The target was a DUF3892 domain-containing protein from bacteria of the family Acetobacteraceae, and the sequence used may represent just one domain of it.

Target sequence: MSEKWAKYIIVAVRYNSSDKHIHSVKRCEDLGDKLGDSEVRTKNAIVNAIENKNLTYATAYQDESGEWVEGAKVSVVVVNGKKYLRTDSNKKEEDNLGNLPEF

The site spanned a helix and the strands beside it, a largely polar surface rich in asparagine, arginine and lysine. Facing it was a helical minibinder of 93 residues.

Starting binder: NKFDFEKVVKKGAKYSSYSKKQKQALDKEIRKELLKNGFSPKFAENFLEFLFGLDDKEHNQLLAAVRKGLDAFIAFLAKLGYSNLIEEVKAAQ

Computed backbone of the complex, before any changes:
């Protein structure tokens, strides 16, 4: 049984067609030894969870054998009054959750 | 007794302008109200995630849908990925 890495794990991303920022993500609950079923959630729902509910988010990806590999913790970065989801600490006017598959 | 979702949705209208402390207090208030009215803890958690994750445009669309009636409300829930709320919403109407 492995220790939970976060409350929720983001495994895929959908971008806005207009500005290429994140529209929604697929997230799974981190059950410790496996991921729960995926759910689609909006960027704003993720931002609210991190900022106001003290819930933790991280990314994960599958390697070539299909095994889940832990990615990075997700934070909210505020630039010019707008909020972005990032796995680094850079204050850029863009979302960046790494190289997650698109859906 | 019919649960008044319009009243609860209206309470959420100012959420984006609230301080973190006010946001947490409103979350607690609505959560308590849902639990008192027989909704499951899982429903309350997901409903608040849904409600407080809306931007201003989506919130206005939700309020309009709730005012139109049950079918419009549950369609809006499904559109945003919250189909798991529909059973308890129907049961409360």
């Amino acid at each position: 049984m492995s220790e939970k890495w976060a409350k929720y794990i983001i495994v895929a991303v959908r971008y806005n067609s207009s500005d290429k920022h994140i529209h929604s993500v697929k997230r799974c609950e981190d059950l410790g030894d496996k991921l729960g079923d995926s759910e689609v959630r909006t960027k704003n729902a993720i931002v609210n969870a991190i900022e106001n509910k003290n819930l933790t988010y991280a990314t994960a990806y599958q390697d070539e054998s299909g095994e889940w590999v832990e990615g990075a913790k997700v934070s909210v970065v505020v630039v010019n009054g707008k909020k972005y989801l990032r796995t680094d600490s850079n204050k850029k006017e863009e979302d960046n959750l790494g190289n997650l598959p698109e859906f | 007794n019919k649960f008044d979702f319009e009243k609860v949705v209206k309470k959420g209208a100012k959420y984006s302008s609230y301080s973190k402390k006010q946001k947490q207090a409103l979350d607690k208030e609505i959560r308590k109200e849902l639990l008192k009215n027989g909704f499951s803890p899982k429903f309350a958690e997901n409903f608040l995630e849904f409600l407080f994750g809306l931007d201003d445009k989506e919130h206005n669309q939700l309020l309009a849908a709730v005012r139109k009636g049950l079918d419009a409300f549950i369609a809006f829930l499904a559109k945003l990925g919250y189909s798991n709320l529909i059973e308890e919403v129907k049961a409360a109407q």

At the outset, the binder's first and second helices met the target helix around Asn48, Asn52 and Lys53. Its third helix reached the target's Arg27 and Arg41, and the loop after its fifth helix also met Arg41.

Each mutant was made from the best design so far, called the parent, and compared with it. All structures and outcomes came from computation, and none was measured in an experiment.

## Mutant 1: L80Y and G81W

The binder's Leu80, at the end of the fifth helix, grazed the target's Val40, while Gly81 in the following loop made a backbone hydrogen bond to the target's Arg41. Predicted binding with L80Y and G81W improved greatly, and this mutant became the parent.

Trp81 kept the backbone bond and lay against the target's Val40 and Thr42, whereas Tyr80 only brushed Thr42. Elsewhere, the binder's Lys23 eased away from the target's Asn52. A large ring probably covered strand surface that glycine had left bare, though the paired substitutions prevent crediting it alone.

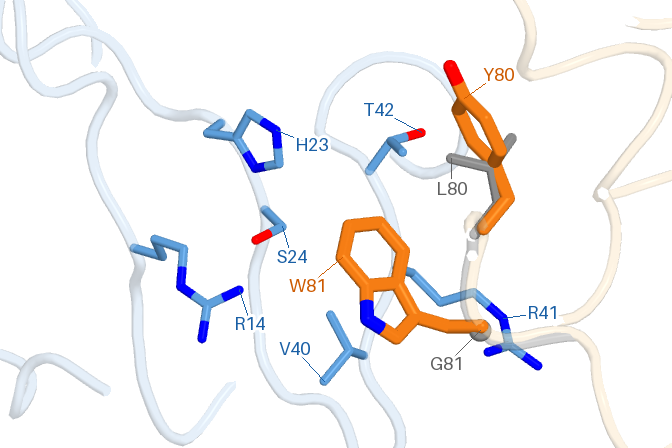
G81W and L80Y, with old side chains in gray, new ones in orange, and target residues including Val40, Arg41 and Thr42 in blue. Dashes in these pictures mark polar contacts in a single prediction; the text counts only contacts that most of the models share.

## Mutant 2: D27Y and Y82E

In the new parent, Asp27 of the second helix had only a faint contact with the target's Lys53. The loop residue Tyr82 rested on the target's Arg41 and hydrogen-bonded to it. When the binder took on D27Y and Y82E, its modelled engagement was severely impaired, and the parent stayed.

The pose shifted. Tyr27 leaned on Lys53, while Glu82 left Arg41 for a salt bridge with the target's Lys26 and hydrogen bonds to its Ser38 and Glu39. Other salt bridges formed, but the binder's Gln24 lost its bond to the target's Asn52, and Trp81 came off Val40. The new charge pairs apparently could not make up for the old fit.

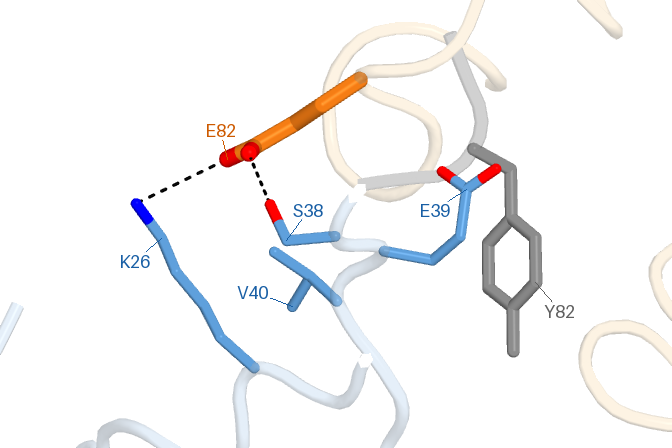
Y82E near the target's Lys26, Ser38, Glu39 and Val40, with the old binder overlaid on the new pose.

## Mutant 3: K23F and F52Q

Lys23 in the binder's second helix skimmed the target's Asn52, and Phe52 in its third helix skimmed the target's Asn48. The K23F and F52Q variant was predicted to bind more tightly than the parent, and replaced it.

Phe23 settled against the target's Asn48, Asn52 and Lys53. Gln52 made a backbone hydrogen bond to Asn48, and both lay along Lys53 and hydrogen-bonded to it. The binder's Lys20 gained contact with Asn52, while its Tyr15 let go of Asn48. Together, the substitutions may have suited Lys53 by removing a nearby positive charge and supplying a polar partner.

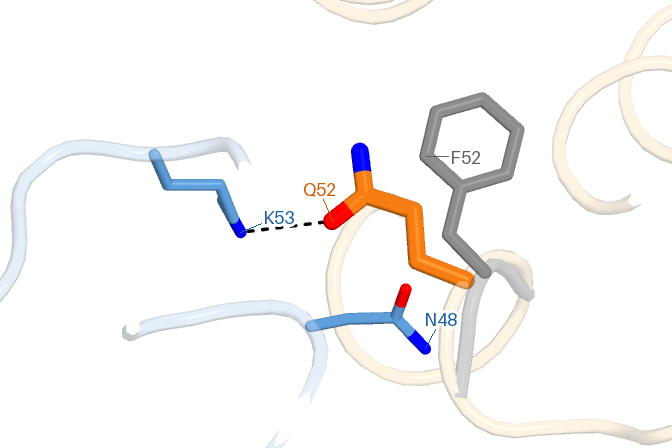
F52Q beside the target's Asn48 and Lys53.

## Mutant 4: S16N and Y80F

Ser16, in the binder's first helix, had no lasting contact with the target, and Tyr80 just reached the target's Thr42. Computed binding with S16N and Y80F improved, so both were carried forward.

Asn16 hydrogen-bonded to the target's Asn44, which also gained backbone hydrogen bonds from the binder's Gln52 and Leu54. Phe80 sat more fully on Thr42. The longer reach of asparagine, the loss of the tyrosine hydroxyl, or both could explain the gain.

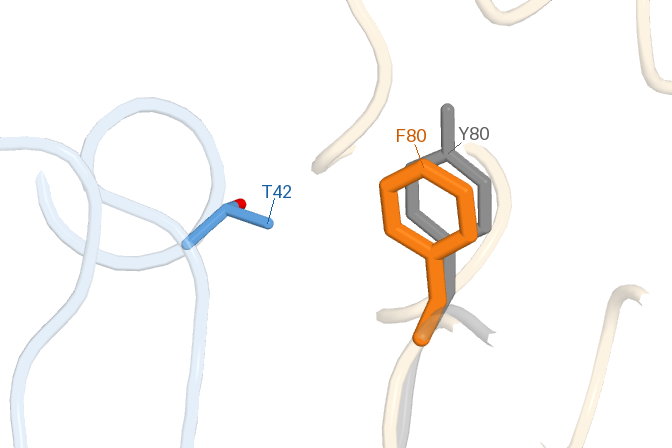
Y80F beside the target's Thr42.

## Mutant 5: F23M and L54H

The binder's Phe23 covered the target's Asn48, Asn52 and Lys53, and Leu54, in the loop after the third helix, bonded through its backbone to the target's Asn44. With F23M and L54H, engagement was predicted to be badly impaired, and neither was kept.

The binder could no longer be placed reliably, leaving its new contacts unknown. Flexible methionine may be a poor substitute for a flat ring, or histidine may have disturbed the loop.

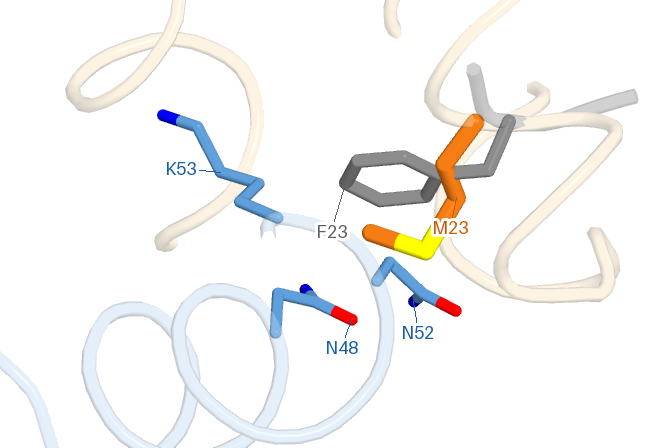
F23M overlaid on the parent's pose, near the target's Asn48, Asn52 and Lys53.

## Mutant 6: E49R and G53I

In the binder's third helix, Glu49 formed salt bridges with the target's Arg27 and Arg41, and Gly53 made a backbone hydrogen bond to the target's Thr42. The E49R and G53I variant was expected to bind far less tightly than the parent, and was dropped.

No dependable pose emerged. Arginine would face positive charges, and isoleucine would add bulk where the backbone approached the target closely, so either could have been responsible.

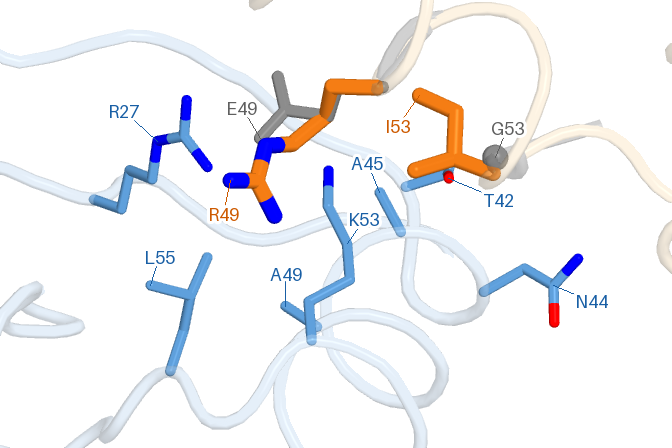
G53I and E49R overlaid on the parent's pose, near target residues including Arg27, Thr42 and Asn44.

## Mutant 7: D27E and F80Y

The binder's Asp27 lay at the edge of contact with the target's Lys53, and its Phe80 rested on the target's Thr42. Predicted binding with D27E and F80Y worsened, leaving the parent in place.

The longer Glu27 made a salt bridge to Lys53, Tyr80 stayed on Thr42, and the binder's Trp81 joined it there. These contacts look favorable and do not explain the decline.

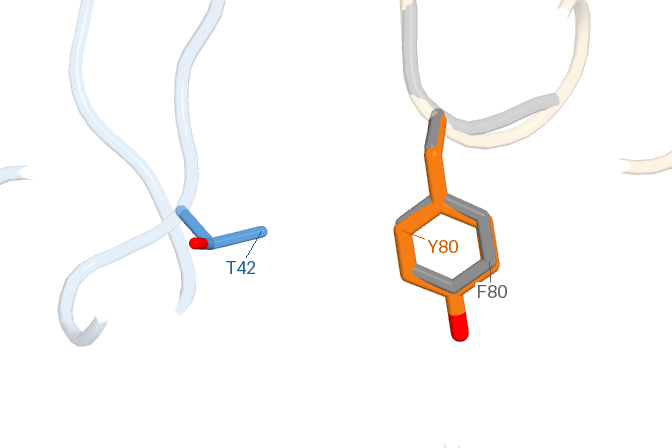
F80Y beside the target's Thr42.

## Mutant 8: N16L and E49D

The binder's Asn16 hydrogen-bonded to the target's Asn44, while Glu49 paired with the target's Arg27 and Arg41. Once the binder took on N16L and E49D, its modelled engagement fell sharply, and the pair was discarded.

Its position on the target became uncertain. Leucine's side chain cannot hydrogen-bond, and aspartate, despite keeping the charge, may be too short to span the arginines.

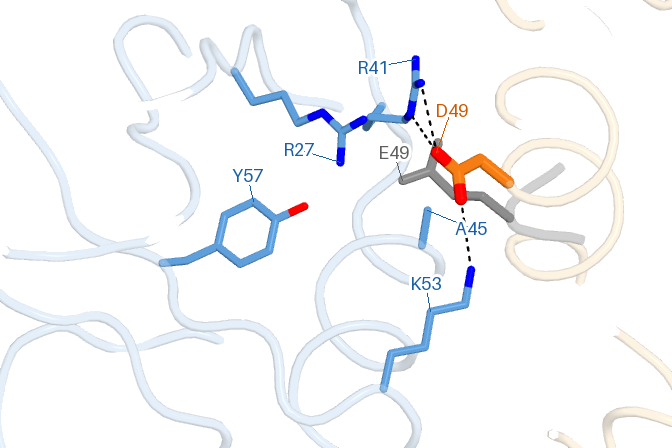
E49D near target residues including Arg27, Arg41 and Tyr57.

## Mutant 9: F23D and E45Q

The binder's Phe23 lay across the target's Asn48, Asn52 and Lys53, and Glu45 in its third helix grazed the target's Tyr8. The complex with F23D and E45Q was predicted to be much weaker than the parent's, so neither was retained.

There was no trustworthy pose to inspect. Exchanging a broad ring for a small charged group seems the likelier cause, since Glu45 was peripheral, but the effects were not separated.

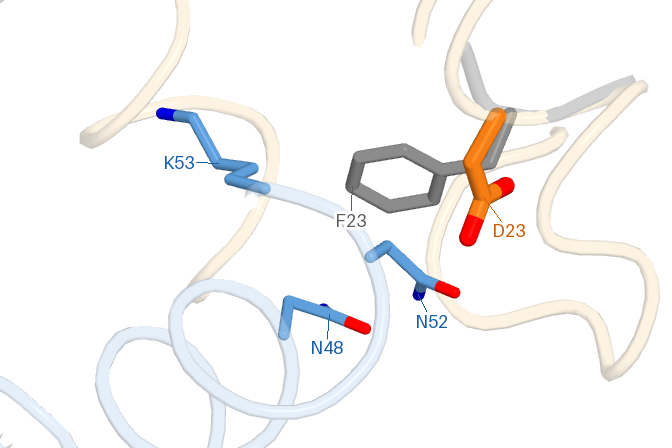
F23D overlaid on the parent's pose, near the target's Asn48, Asn52 and Lys53.

## Mutant 10: D27S and Y82K

The binder's Asp27 lightly touched the target's Lys53, and Tyr82 held the target's Arg41 through packing and a hydrogen bond. Computed binding with D27S and Y82K worsened greatly, and the parent stood.

The mutant found no convincing placement. Lysine would remove the ring and bring a positive charge toward Arg41, a plausible penalty whatever serine contributed.

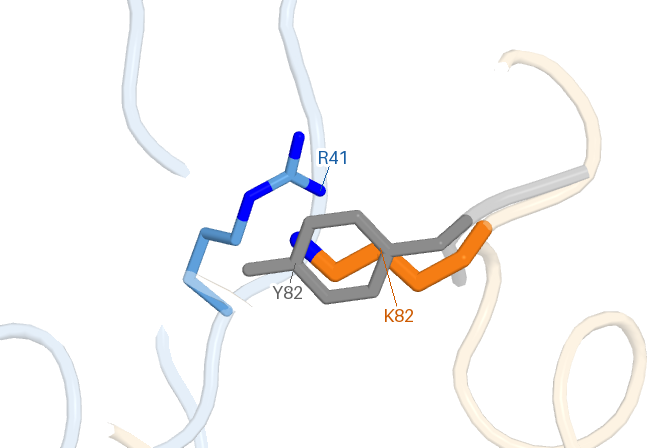
Y82K overlaid on the parent's pose, beside the target's Arg41.

## Mutant 11: L54I and Y82R

Both positions sat in binder loops, Leu54 bonding through its backbone to the target's Asn44 and Tyr82 lying on the target's Arg41. With L54I and Y82R, engagement was expected to suffer heavily, and both were set aside.

The binding geometry was unresolved. Arg82 may have repelled Arg41, and isoleucine, which branches close to the backbone, may have strained its loop.

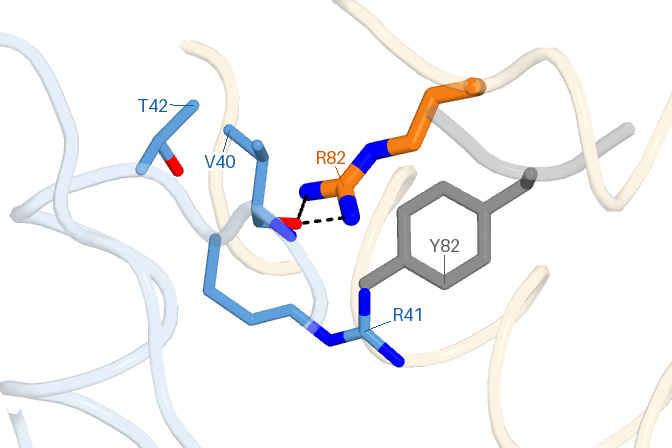
Y82R near the target's Val40, Arg41 and Thr42.

## Mutant 12: E45Y and F80Y

The binder's Glu45 made only glancing contact with the target's Tyr8, while Phe80 sat on the target's Thr42. The E45Y and F80Y variant was predicted to bind about as tightly as the parent, which was kept.

Tyr45 gained a hydrogen bond to Tyr8, and Tyr80 loosened from Thr42. A small gain may have offset a small loss, or neither substitution mattered much.

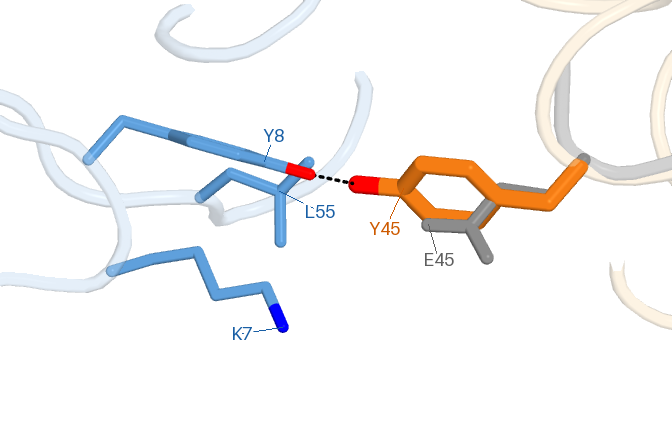
E45Y near the target's Lys7, Tyr8 and Leu55.

## Mutant 13: F23K and W81G

These substitutions restored starting residues. The binder's Phe23 covered the target's Asn48, Asn52 and Lys53, and Trp81 spread over the target's His23, Ser24, Val40 and Arg41. Modelled binding with F23K and W81G worsened greatly, so the rings stayed.

Lys23 only brushed Asn48 and Asn52, and Gly81 retained just the backbone bond to Arg41. The binder's Gln52 gained contact with Asn48, but it and Asn16 lost their bonds to the target's Asn44, as did Gln24 to the target's Asn52. Aromatic packing may therefore also help keep polar contacts aligned.

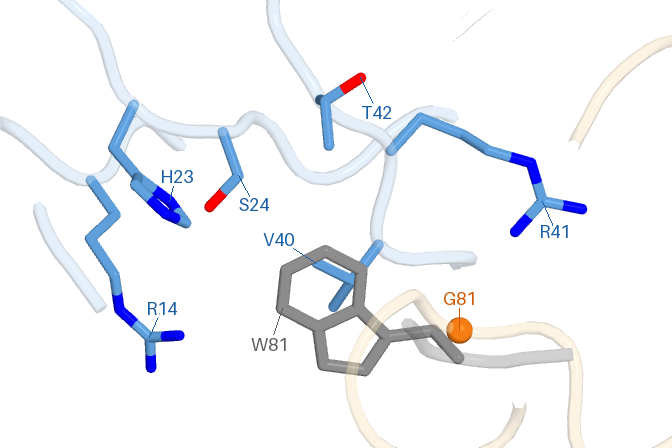
W81G near target residues including His23, Ser24, Val40 and Arg41.

## Mutant 14: E49Q and F80I

The binder's Glu49 bridged the target's Arg27 and Arg41, and Phe80 leaned on the target's Thr42. When the binder took on E49Q and F80I, its predicted engagement was strongly impaired, and the parent remained.

No pose could be assigned with confidence. Glutamine has glutamate's length without its charge, which suggests lost salt bridges, although isoleucine may also have fitted Thr42 poorly.

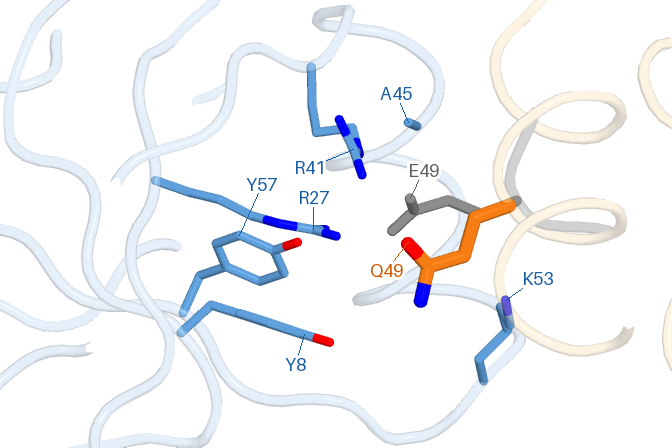
E49Q overlaid on the parent's pose, near target residues including Tyr8, Arg27 and Arg41.

## Mutant 15: E45K and N46E

Neighbors in the binder's third helix, Glu45 and Asn46 just reached the target's Tyr8 and Arg41, respectively. The E45K and N46E variant was computed to bind far less tightly than the parent, and went no further.

Neither new residue kept a stable contact with the target. The binder's Gln52 no longer lay along the target's Lys53, and Trp81 lost both its contact with the target's Ser24 and its backbone bond to Arg41. Altered charges at the rim may have unsettled the center of the interface.

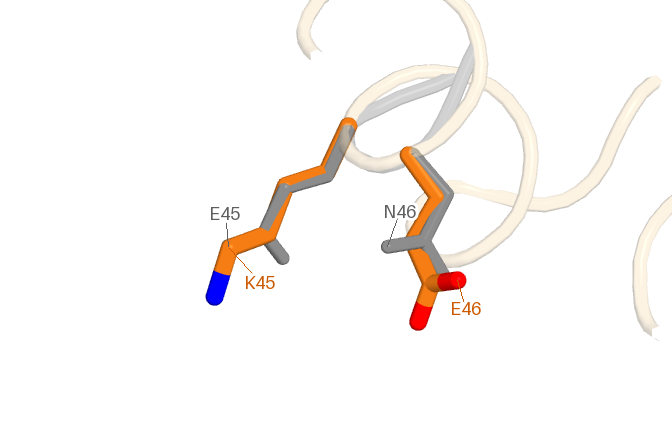
N46E and E45K, with the old binder overlaid on the new pose and no target residue close enough to draw.

## Mutant 16: N46L and Q52L

The binder's Asn46 grazed the target's Arg41, while Gln52 bonded to the target's Asn44, Asn48 and Lys53. Predicted binding with N46L and Q52L dropped steeply, and neither was adopted.

The complex was too uncertain to read contacts from. Both substitutions put nonpolar groups near charged target residues, and Leu52 could not replace glutamine's side-chain bond to Lys53, which may account for the loss.

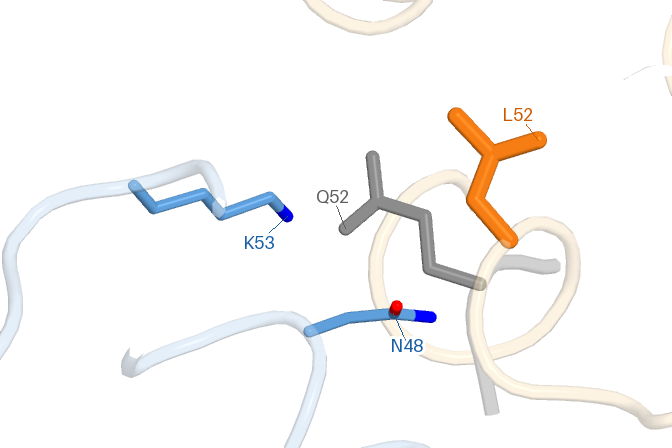
Q52L beside the target's Asn48 and Lys53.

## Mutant 17: F23G and L54V

The binder's Phe23 rested on the target's Asn48, Asn52 and Lys53, and the Leu54 backbone bonded to the target's Asn44. With F23G and L54V, modelled engagement was much poorer, and the parent was unchanged.

No reliable arrangement was found. Glycine removes the packing surface and tends to destabilize helices, while valine may have reshaped the loop.

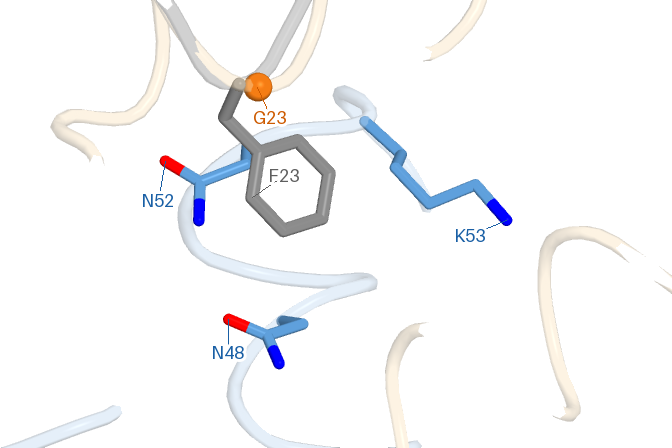
F23G overlaid on the parent's pose, near the target's Asn48, Asn52 and Lys53.

## Mutant 18: E49Q and Y82K

The binder's Glu49 and Tyr82 converged on the target's Arg41, with Glu49 also reaching the target's Arg27. The E49Q and Y82K variant was predicted to bind far less tightly than the parent, and was not kept.

Its placement remained in doubt. Arg41 would lose its acidic and aromatic partners and gain a positive neighbor, probably an unfavorable exchange.

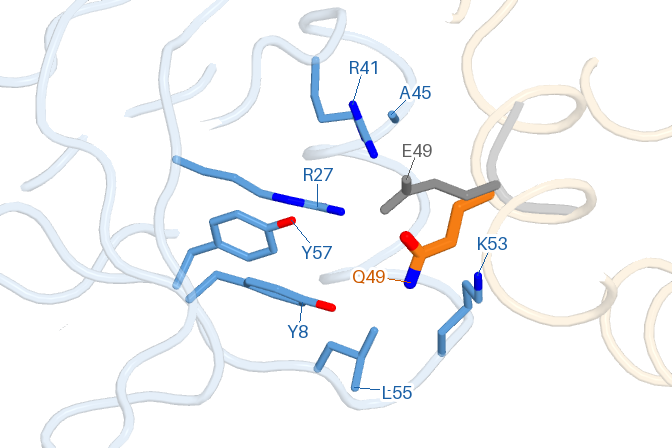
E49Q overlaid on the parent's pose, near target residues including Arg27, Arg41 and Tyr57.

## What this target wants from a binder

The best design was mutant 4, which carried S16N, K23F, F52Q, L80F and G81W relative to the start. It was predicted to bind far better than the starting binder, and its interface was modelled with confidence.

Final binder: NKFDFEKVVKKGAKYNSYSKKQFQALDKEIRKELLKNGFSPKFAENFLEFLQGLDDKEHNQLLAAVRKGLDAFIAFLAKFWYSNLIEEVKAAQ

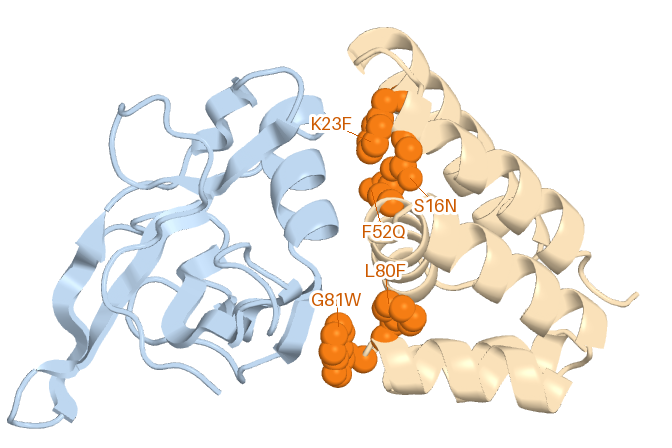
The final complex, with the target in pale blue, the binder in pale orange, and side chains that differ from the start as orange spheres.

Along the target's strands, the predictions favored aromatic binder residues: Phe80 on Thr42, Trp81 across His23, Ser24, Val40 and Arg41, and Tyr82 on Arg41. They also favored glutamate at binder position 49, with the charge and reach to pair with the target's Arg27 and Arg41.

Along the target's helix, they favored a ring at binder position 23 among polar partners, with Asn16 bonding to the target's Asn44 and Gln52 to its Lys53. The binder's Lys20 and Gln24 bonded to the target backbone, while its own backbone at positions 52 to 54 met the target's Thr42, Asn44 and Asn48, a reason to preserve Gly53 and Leu54.

Because substitutions came in pairs, the preference at any single position is an inference. Still, the predictions consistently disfavored mutants that replaced the binder's Phe23, Glu49, Leu54 or Tyr82, including those that brought positive charge toward the target's arginines. Added salt bridges were no guarantee of improvement, and the favored designs combined aromatic packing with well-placed hydrogen bonds.